# Substitutions in a minibinder against a Pandoraea GAF domain-containing protein

The target was a GAF domain-containing protein from Pandoraea.

Target sequence: MNRRQFAFASAVSACTLVTRNGYADETAVAARRRLYHEDFAEALLSKIRQAASTTAAFQAWDAIVNPLLPFIHATALVCSASDASNATADRSPGDVRRVFSTVPTAYPVGGWKHLSGSDWAQHVLIEQKTLIASGQAPLKHFFPDYALLESLGVRTLVNIPIVVCRRTIGAFALLFDATEIDRAALAEVERLAPLMAGVFALGQGDAT

Starting minibinder sequence: MSLSDFDFGFAESEDELRRQLKERARLLRERLPGQPEARRQLAELERAFGDEDAPLDPAAIKLLLEIYEKYPEEAERN

Predicted starting complex, target first:
């Protein structure tokens, strides 16, 4: 019996076992990550193409990403880049509108928020950096709605900016009930988030 | 005014969040004439959110959201 006992090994090896001396086979781990990412990216792109609406595309994102990085709630925000040319528009740089929410009772879709000049807008929209706000002090600093976040059990909030041609066109918000999150999983989610850029762009154009 | 006109998330200040919570409790209570227990809870929540000297209580916010979820059609009317 010398070829491939992979049928039983795959069921047992589904757990991420580390050797007794703490080393993983770096080559095997890297290969699994590439295969996992390629399969996940293909699945997401297929779902985006087939989605009947931007909401359906965001729902597909939620269903695919949550098992990788289990958040309790997720939203998506679009930036108001196109409204600057409207003669009657009052929107300034730093305006965002929610276009997707898994918790619409607290974070409904719609409505513009005017966040120009805030530390949140500086970090996420201008500097184009992922924000990780973990614990009470960082959450209170960035989010005036901290009491609402606390009411939902949120201990960590992550914003991932969506950037195309040096412009921030939106951001994801991922809400967690733990202060520690899997940073390797977050890095995978960050690598996949740009696949949603077309969906964010459509959401930008749908402004009322 | 529809309840969908309120957006608690990304309120620009705690004062704005407090105002929205108070008004949402008031409006939902008006839309539940046949629900005496929910109406009593919403009246208490409106009073609590109207106390500007008290910090917003996360448990009170959670209760409001739970009532909203229990009566989604009344919350979405208008």
């Amino acid at each position: 019996m010398n070829r491939r006992q992979f049928a039983f090994a795959s069921a047992v090896s589904a757990c991420t076992l580390v050797t007794r001396n703490g080393y993983a086979d770096e080559t095997a781990v890297a290969a699994r990550r590439r295969l996992y990412h390629e399969d996940f990216a293909e699945a997401l792109l297929s779902k985006i193409r087939q989605a009947a609406s931007t909401t359906a595309a965001f729902q597909a994102w939620d269903a695919i990403v949550n098992p990788l990085l289990p958040f309790i709630h997720a939203t998506a925000l679009v930036c108001s880049a196109s409204d600057a040319s409207n003669a009657t528009a009052d929107r300034s740089p730093g305006d965002v509108r929610r276009v997707f929410s898994t918790v619409p009772t607290a974070y409904p879709v719609g409505g513009w928020k005017h966040l120009s000049g805030s530390d949140w807008a500086q970090h996420v929209l201008i500097e184009q950096k992922t924000l990780i706000a973990s614990g009470q002090a960082p959450l209170k600093h960035f989010f005036p709605d901290y009491a609402l976040l606390e009411s939902l059990g949120v201990r960590t909030l992550v914003n991932i900016p969506i950037v195309v041609c040096r412009r921030t066109i939106g951001a994801f918000a991922l809400l967690f009930d733990a202060t520690e999150i899997d940073r390797a999983a977050l890095a995978e989610v960050e690598r996949l988030a740009p696949l949603m850029a077309g969906v964010f762009a459509l959401g930008q154009g749908d402004a009322t | 005014m529809s309840l969908s006109d309120f957006d608690f998330g990304f309120a620009e200040s705690e004062d704005e969040l407090r105002r929205q919570l108070k008004e949402r409790a008031r409006l939902l209570r008006e839309r539940l004439p046949g629900q005496p227990e929910a109406r009593r809870q919403l009246a208490e929540l409106e009073r609590a959110f109207g106390d500007e000297d008290a910090p917003l209580d996360p448990a009170a916010i959670k209760l409001l959201l739970e009532i909203y979820e229990k009566y989604p059609e009344e919350a979405e009317r208008n």

Nothing was measured in the laboratory; every structure and every effect described here was predicted by computation.

## Trial 1: P58T

Pro58, in the binder's third helix, rested against target residues Glu150 and Ser151. Its replacement with threonine was predicted to destabilize the complex, and the parent sequence was kept. Thr58 reached the same residues, although a backbone hydrogen bond between binder Gly9 and target Ala106 disappeared. Proline's rigid ring may have helped to shape this end of the helix.

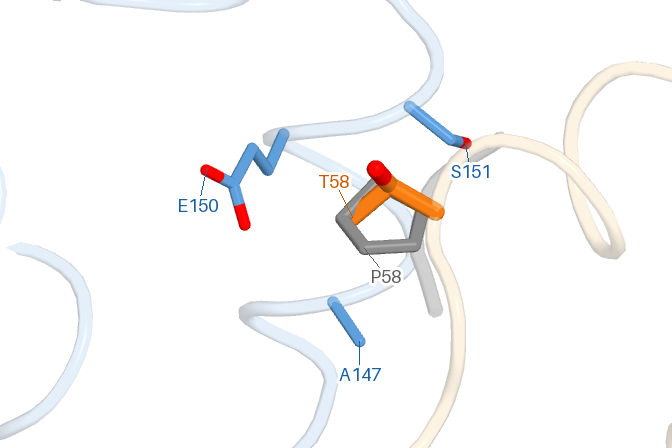
P58T near target Ala147, Glu150 and Ser151, with the old side chain in gray, the new one in orange and target residues in blue. In every panel, a dashed line is a polar contact in that particular model; the description keeps to bonds found in a majority of the models.

## Trial 2: E12D

Binder Glu12, a loop residue, formed a hydrogen bond to the backbone of target His114. Shortening it to aspartate left the predicted affinity essentially unchanged, and the substitution was not adopted. Asp12 lost that bond and only grazed target Pro144. Binder Phe10 exchanged target Trp120 and Phe143 for Arg98, and the Gly9 bond to target Ala106 was again absent. Neither hydrogen bond therefore appeared essential.

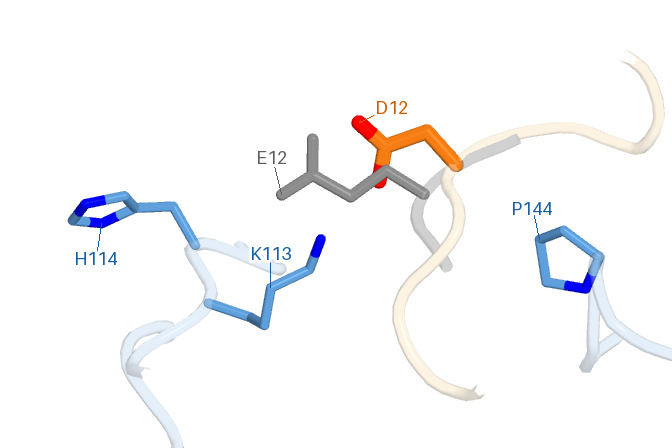
E12D with target Lys113, His114 and Pro144.

## Trial 3: E14L

Glu14, in the binder's first helix, made only marginal contact with target Pro144. Leucine here was expected to reduce affinity greatly and was rejected. The variant could not be placed reliably on the target. So slight an original contact did not explain this result, although a charged residue may have supported the local structure better than an exposed hydrophobic one.

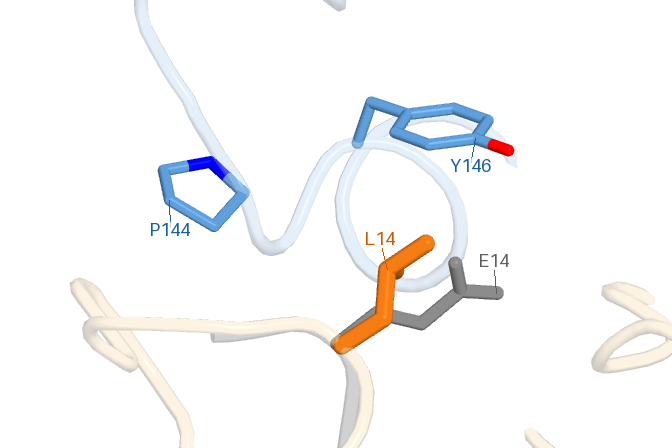
E14L with target Pro144 and Tyr146.

## Trial 4: L17M

Leu17, also in the binder's first helix, lay against target Asp145. The predicted effect of methionine was negative, so leucine stayed. Met17 retained Asp145 and also reached target Leu148, while the Gly9 backbone bond was lost. The added contact brought no net benefit, perhaps because flexible methionine fitted less snugly than branched leucine.

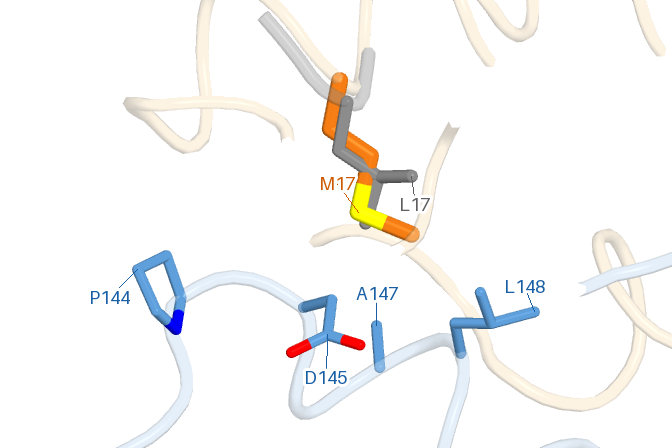
L17M with target Pro144, Asp145, Ala147 and Leu148.

## Trial 5: L65T

From the binder's third helix, Leu65 covered target Thr105 and Ala106. Changing it to threonine was expected to reduce affinity, and the parent sequence stood. Thr65 only brushed Thr105. Binder Phe8 and Gly9 also lost their contacts with target Ala106, and Phe10 lost target Phe143. The shorter, more polar side chain probably left a largely nonpolar patch underfilled.

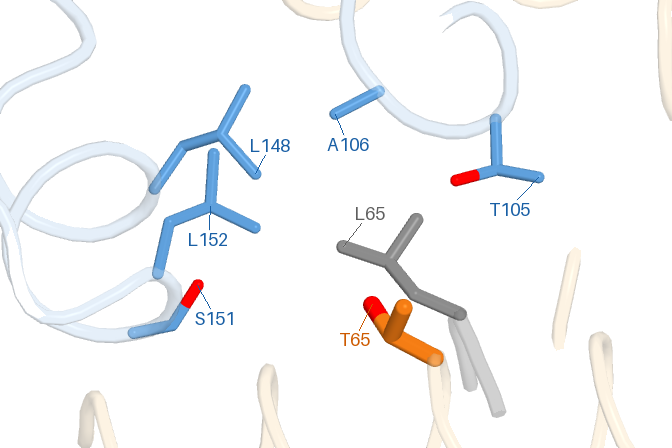
L65T with target Thr105, Ala106, Leu148, Ser151 and Leu152.

## Trial 6: L65E

The same binder leucine, adjoining target Thr105 and Ala106, was next replaced with glutamate. This substitution was predicted to destabilize the complex severely and was discarded. No dependable binding arrangement emerged. Burying a carboxylate is costly, and the results for threonine and glutamate together suggested that the site preferred a sizeable hydrophobic residue.

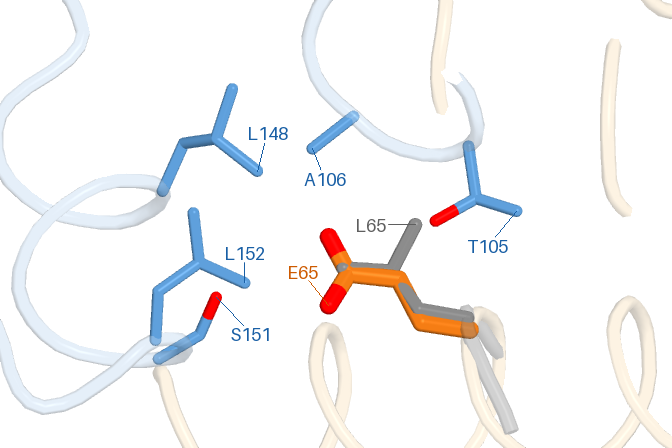
L65E with target Thr105, Ala106, Leu148, Ser151 and Leu152.

## Trial 7: D15E

Asp15, in the binder's first helix, had no consistent contact with the target. With glutamate in its place, the predicted effect was neutral, and the parent sequence was retained. Glu15 likewise stayed clear of the target, and loss of the Gly9 backbone bond again carried no evident cost. Exchanging one acid for another away from the interface presumably altered little.

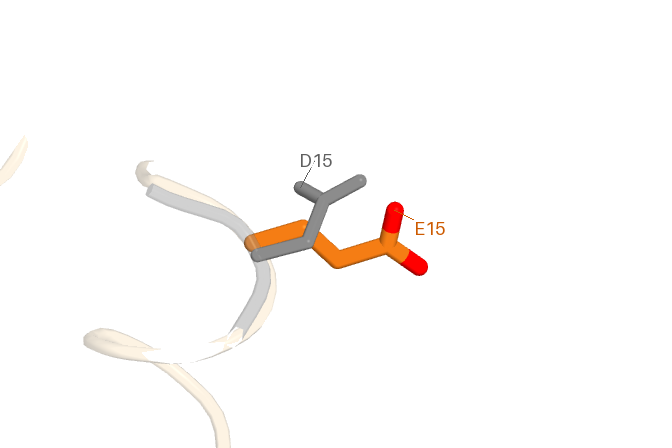
D15E, with no target residue near enough to be drawn.

## Trial 8: I61V

Ile61, in the binder's third helix, nestled against Ala147, Leu148 and Ser151 of a target helix. Valine was expected to reduce affinity and was not carried forward. Val61 kept Leu148 and Ser151 but no longer reached Ala147, and the Gly9 backbone bond was missing. Removing a single carbon probably loosened the fit between the helices.

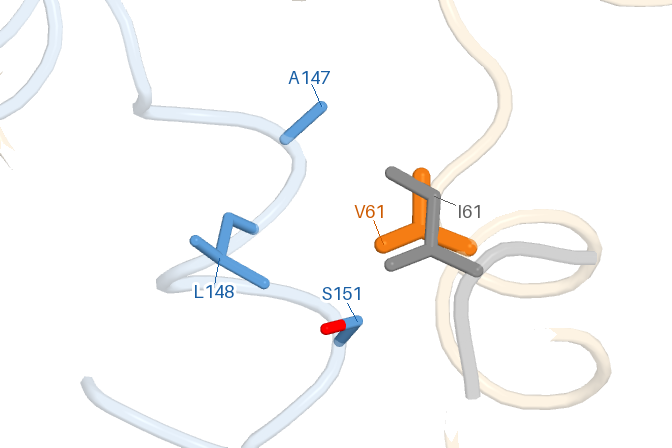
I61V with target Ala147, Leu148 and Ser151.

## Trial 9: E12K

This substitution reversed the charge of binder Glu12, the loop residue hydrogen-bonded to the backbone of target His114. It was expected to enhance affinity, and the variant became the parent sequence. Lys12 made only glancing contact with target Pro144. The Gly9 backbone bond was lost, as were the contacts of binder Phe10 with target Leu115 and Trp120. These changes did not explain the gain. Since aspartate had been neutral, removing negative charge from this acidic stretch of the binder may have mattered.

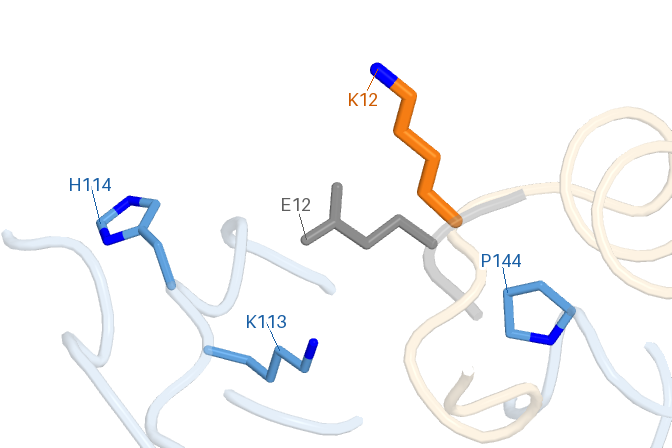
E12K with target Lys113, His114 and Pro144.

## Trial 10: F10Y and K62Q

In the new parent sequence, binder loop residue Phe10 sat against target Leu77, Val96, Arg98 and Lys113, while Lys62 in the third helix lightly touched target Ser151. Introducing tyrosine and glutamine, respectively, had a strongly negative predicted effect, and neither was kept. Tyr10 retained Leu77 and Lys113 but lost Val96 and Arg98, whereas Gln62 remained at the fringe of Ser151. The added hydroxyl may have suited this partly hydrophobic site poorly, but the paired substitutions could not be assessed separately.

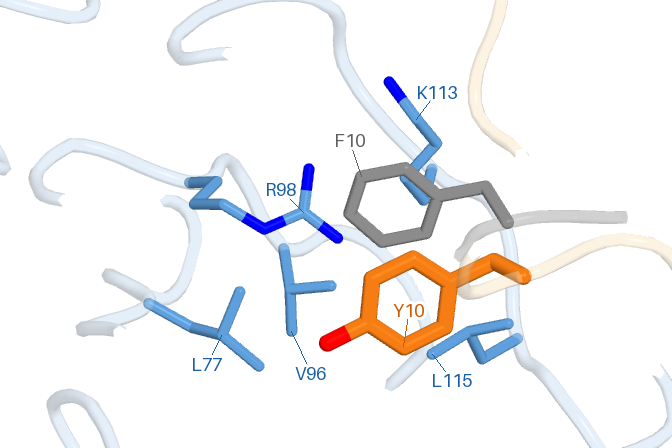
F10Y with target Leu77, Val96, Arg98, Lys113 and Leu115.

## Trial 11: D7Q

Binder loop residue Asp7 formed a salt bridge with target Arg98 and lay against Pro108. Glutamine at this position was predicted to destabilize the complex, so aspartate remained. Gln7 lost both interactions and merely skimmed target Lys113, although binder Phe10 regained target Leu115. The likely cause was that a neutral amide could not replace the charge pairing with arginine.

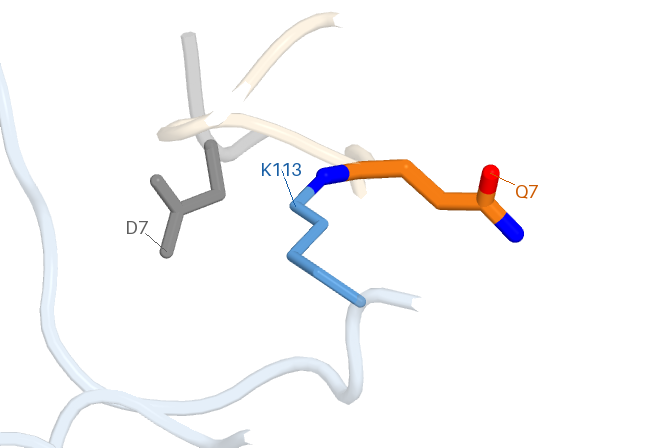
D7Q with target Lys113, shown with the old binder superimposed on the new pose.

## Trial 12: F10Y and K12M

Two binder loop residues were changed: Phe10, which contacted target Leu77, Val96, Arg98 and Lys113, and Lys12, which grazed target Pro144. The pair was expected to reduce affinity and was set aside. The binder shifted on the target, with Tyr10 meeting Leu77, Trp120 and Phe143 and forming a hydrogen bond to Asn159. Met12 stayed at the edge of Pro144, and binder Asp7 lost target Pro108. Tyrosine may have drawn the loop into a less favorable position, but removal of the helpful lysine could also have been responsible.

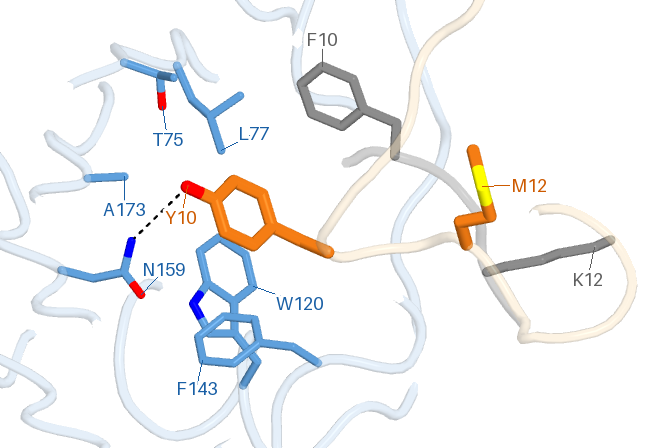
F10Y and K12M with target Thr75, Leu77, Trp120, Phe143, Asn159 and Ala173, shown with the old binder superimposed on the new pose.

## Trial 13: D7K

Binder Asp7, paired with target Arg98 and adjoining Pro108, was changed to lysine. A large reduction in affinity was predicted, and the parent sequence was left as it was. Lys7 lay against target Gly111 instead, and binder Phe10 picked up target Leu115. The comparison with glutamine suggested an electrostatic explanation: removing the negative charge was costly, and placing a positive one near target Arg98 and Lys113 was costlier still.

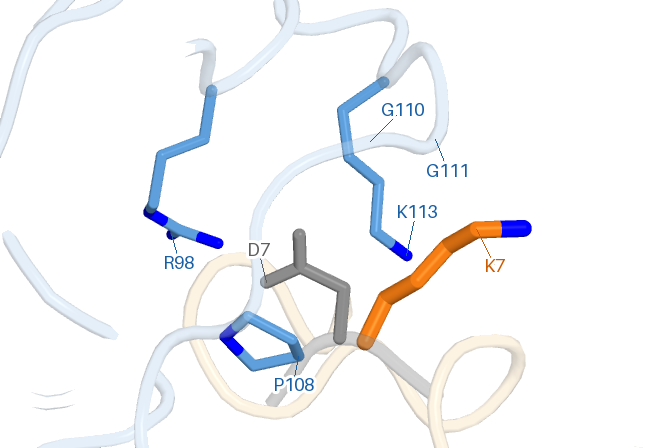
D7K with target Arg98, Pro108, Gly110, Gly111 and Lys113.

## Trial 14: L45A and P72G

Neither Leu45, in the binder's second helix, nor Pro72, in its third, made sustained contact with the target. Their replacement with alanine and glycine, respectively, was predicted to stabilize the complex, and both entered the parent sequence. The new residues also stayed off the target, so direct contacts offered no explanation. An adjustment within the binder's own fold was possible, but neither substitution could be credited individually.

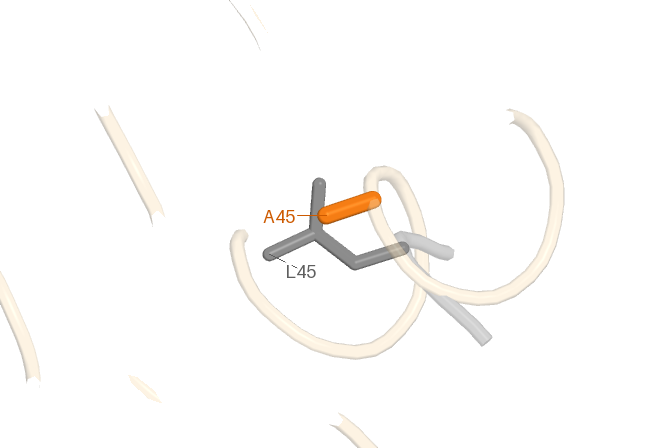
L45A, with no target residue within drawing range.

## Trial 15: L65T

Threonine was tried again at binder Leu65, which now touched target Leu152 as well as Thr105 and Ala106. The predicted effect was once more negative, and leucine was retained. Thr65 kept only faint contact with Thr105. Binder Phe10 gained target Arg98, while Lys12 lost a hydrogen bond to target Ser116 that was present in this parent sequence. The repeated result supported a need for hydrophobic bulk at position 65.

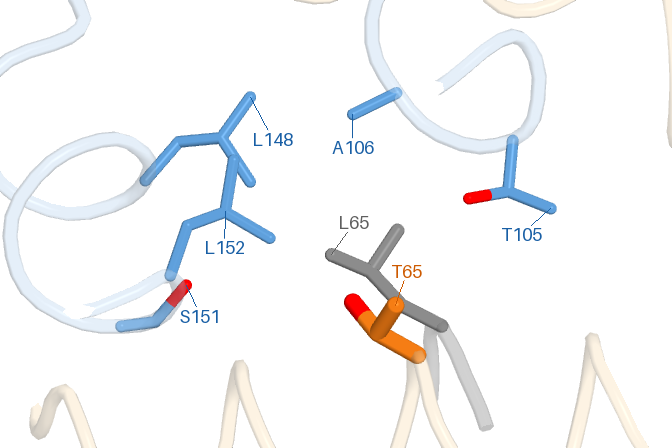
L65T with target Thr105, Ala106, Leu148, Ser151 and Leu152.

## Trial 16: Q20M

Gln20, in the binder's first helix, did not regularly engage the target. Methionine was expected to enhance affinity and was carried forward. Met20 made no lasting target contact either, and binder Lys12 lost its bond to target Ser116. The contacts did not account for the improvement, though methionine might have steadied the helix or its packing within the binder.

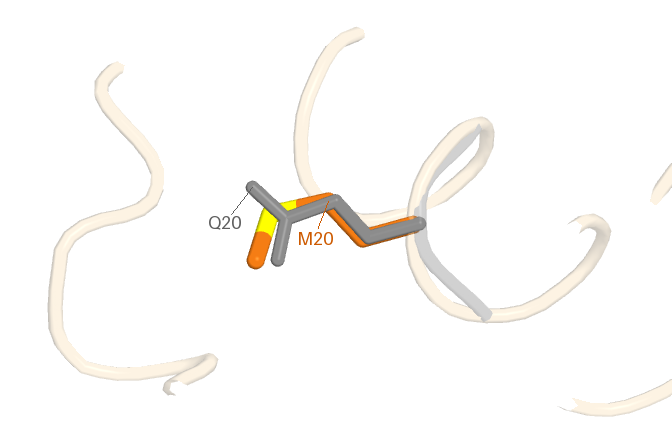
Q20M, with no target residue close enough to appear.

## Final design and target preferences

The best design carried E12K, Q20M, L45A and P72G. Its interface was modelled with confidence, and its predicted affinity was far higher than that of the starting design.

Final minibinder sequence: MSLSDFDFGFAKSEDELRRMLKERARLLRERLPGQPEARRQLAEAERAFGDEDAPLDPAAIKLLLEIYEKYGEEAERN

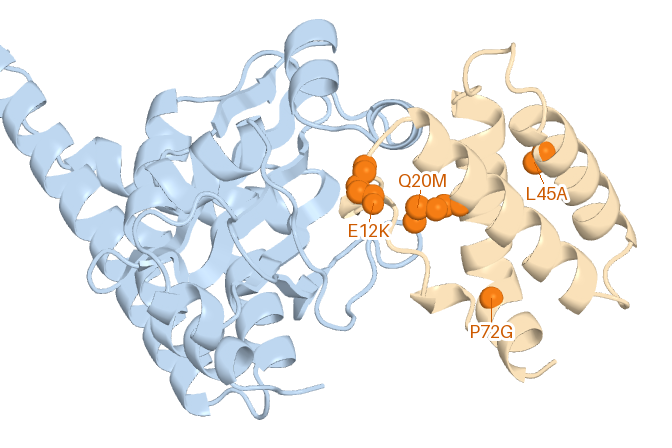
The final complex, with the target in pale blue, the binder in pale orange and side chains differing from the start as orange spheres.

In the binder's loop, the predictions favored an acidic residue at position 7, facing target Arg98, over a neutral or positive one. Phe8 contacted target Ala106 and Leu148 and formed a backbone hydrogen bond with Ala106, while Phe10 lay against target Val96, Lys113 and Leu115. Both variants containing Tyr10 fared worse, although tyrosine was never tested alone. Lysine was preferred to either acid at position 12.

Along the target surface formed by Thr105, Ala106 and the stretch from Asp145 to Leu152, the predictions favored well-fitted nonpolar side chains: binder Leu17, Pro58, Ile61 and Leu65. Binder Arg24, Tyr68 and Glu69 also met target Thr105, and Leu56 met Ala147, but these positions were not varied. The changes to avoid were a shorter side chain at 61, a polar or charged one at 65, threonine at 58, methionine at 17 and leucine at 14. Overall, the predictions favored preserving the salt bridge and the hydrophobic contacts, with gains coming from positions at the margin of the interface or outside it.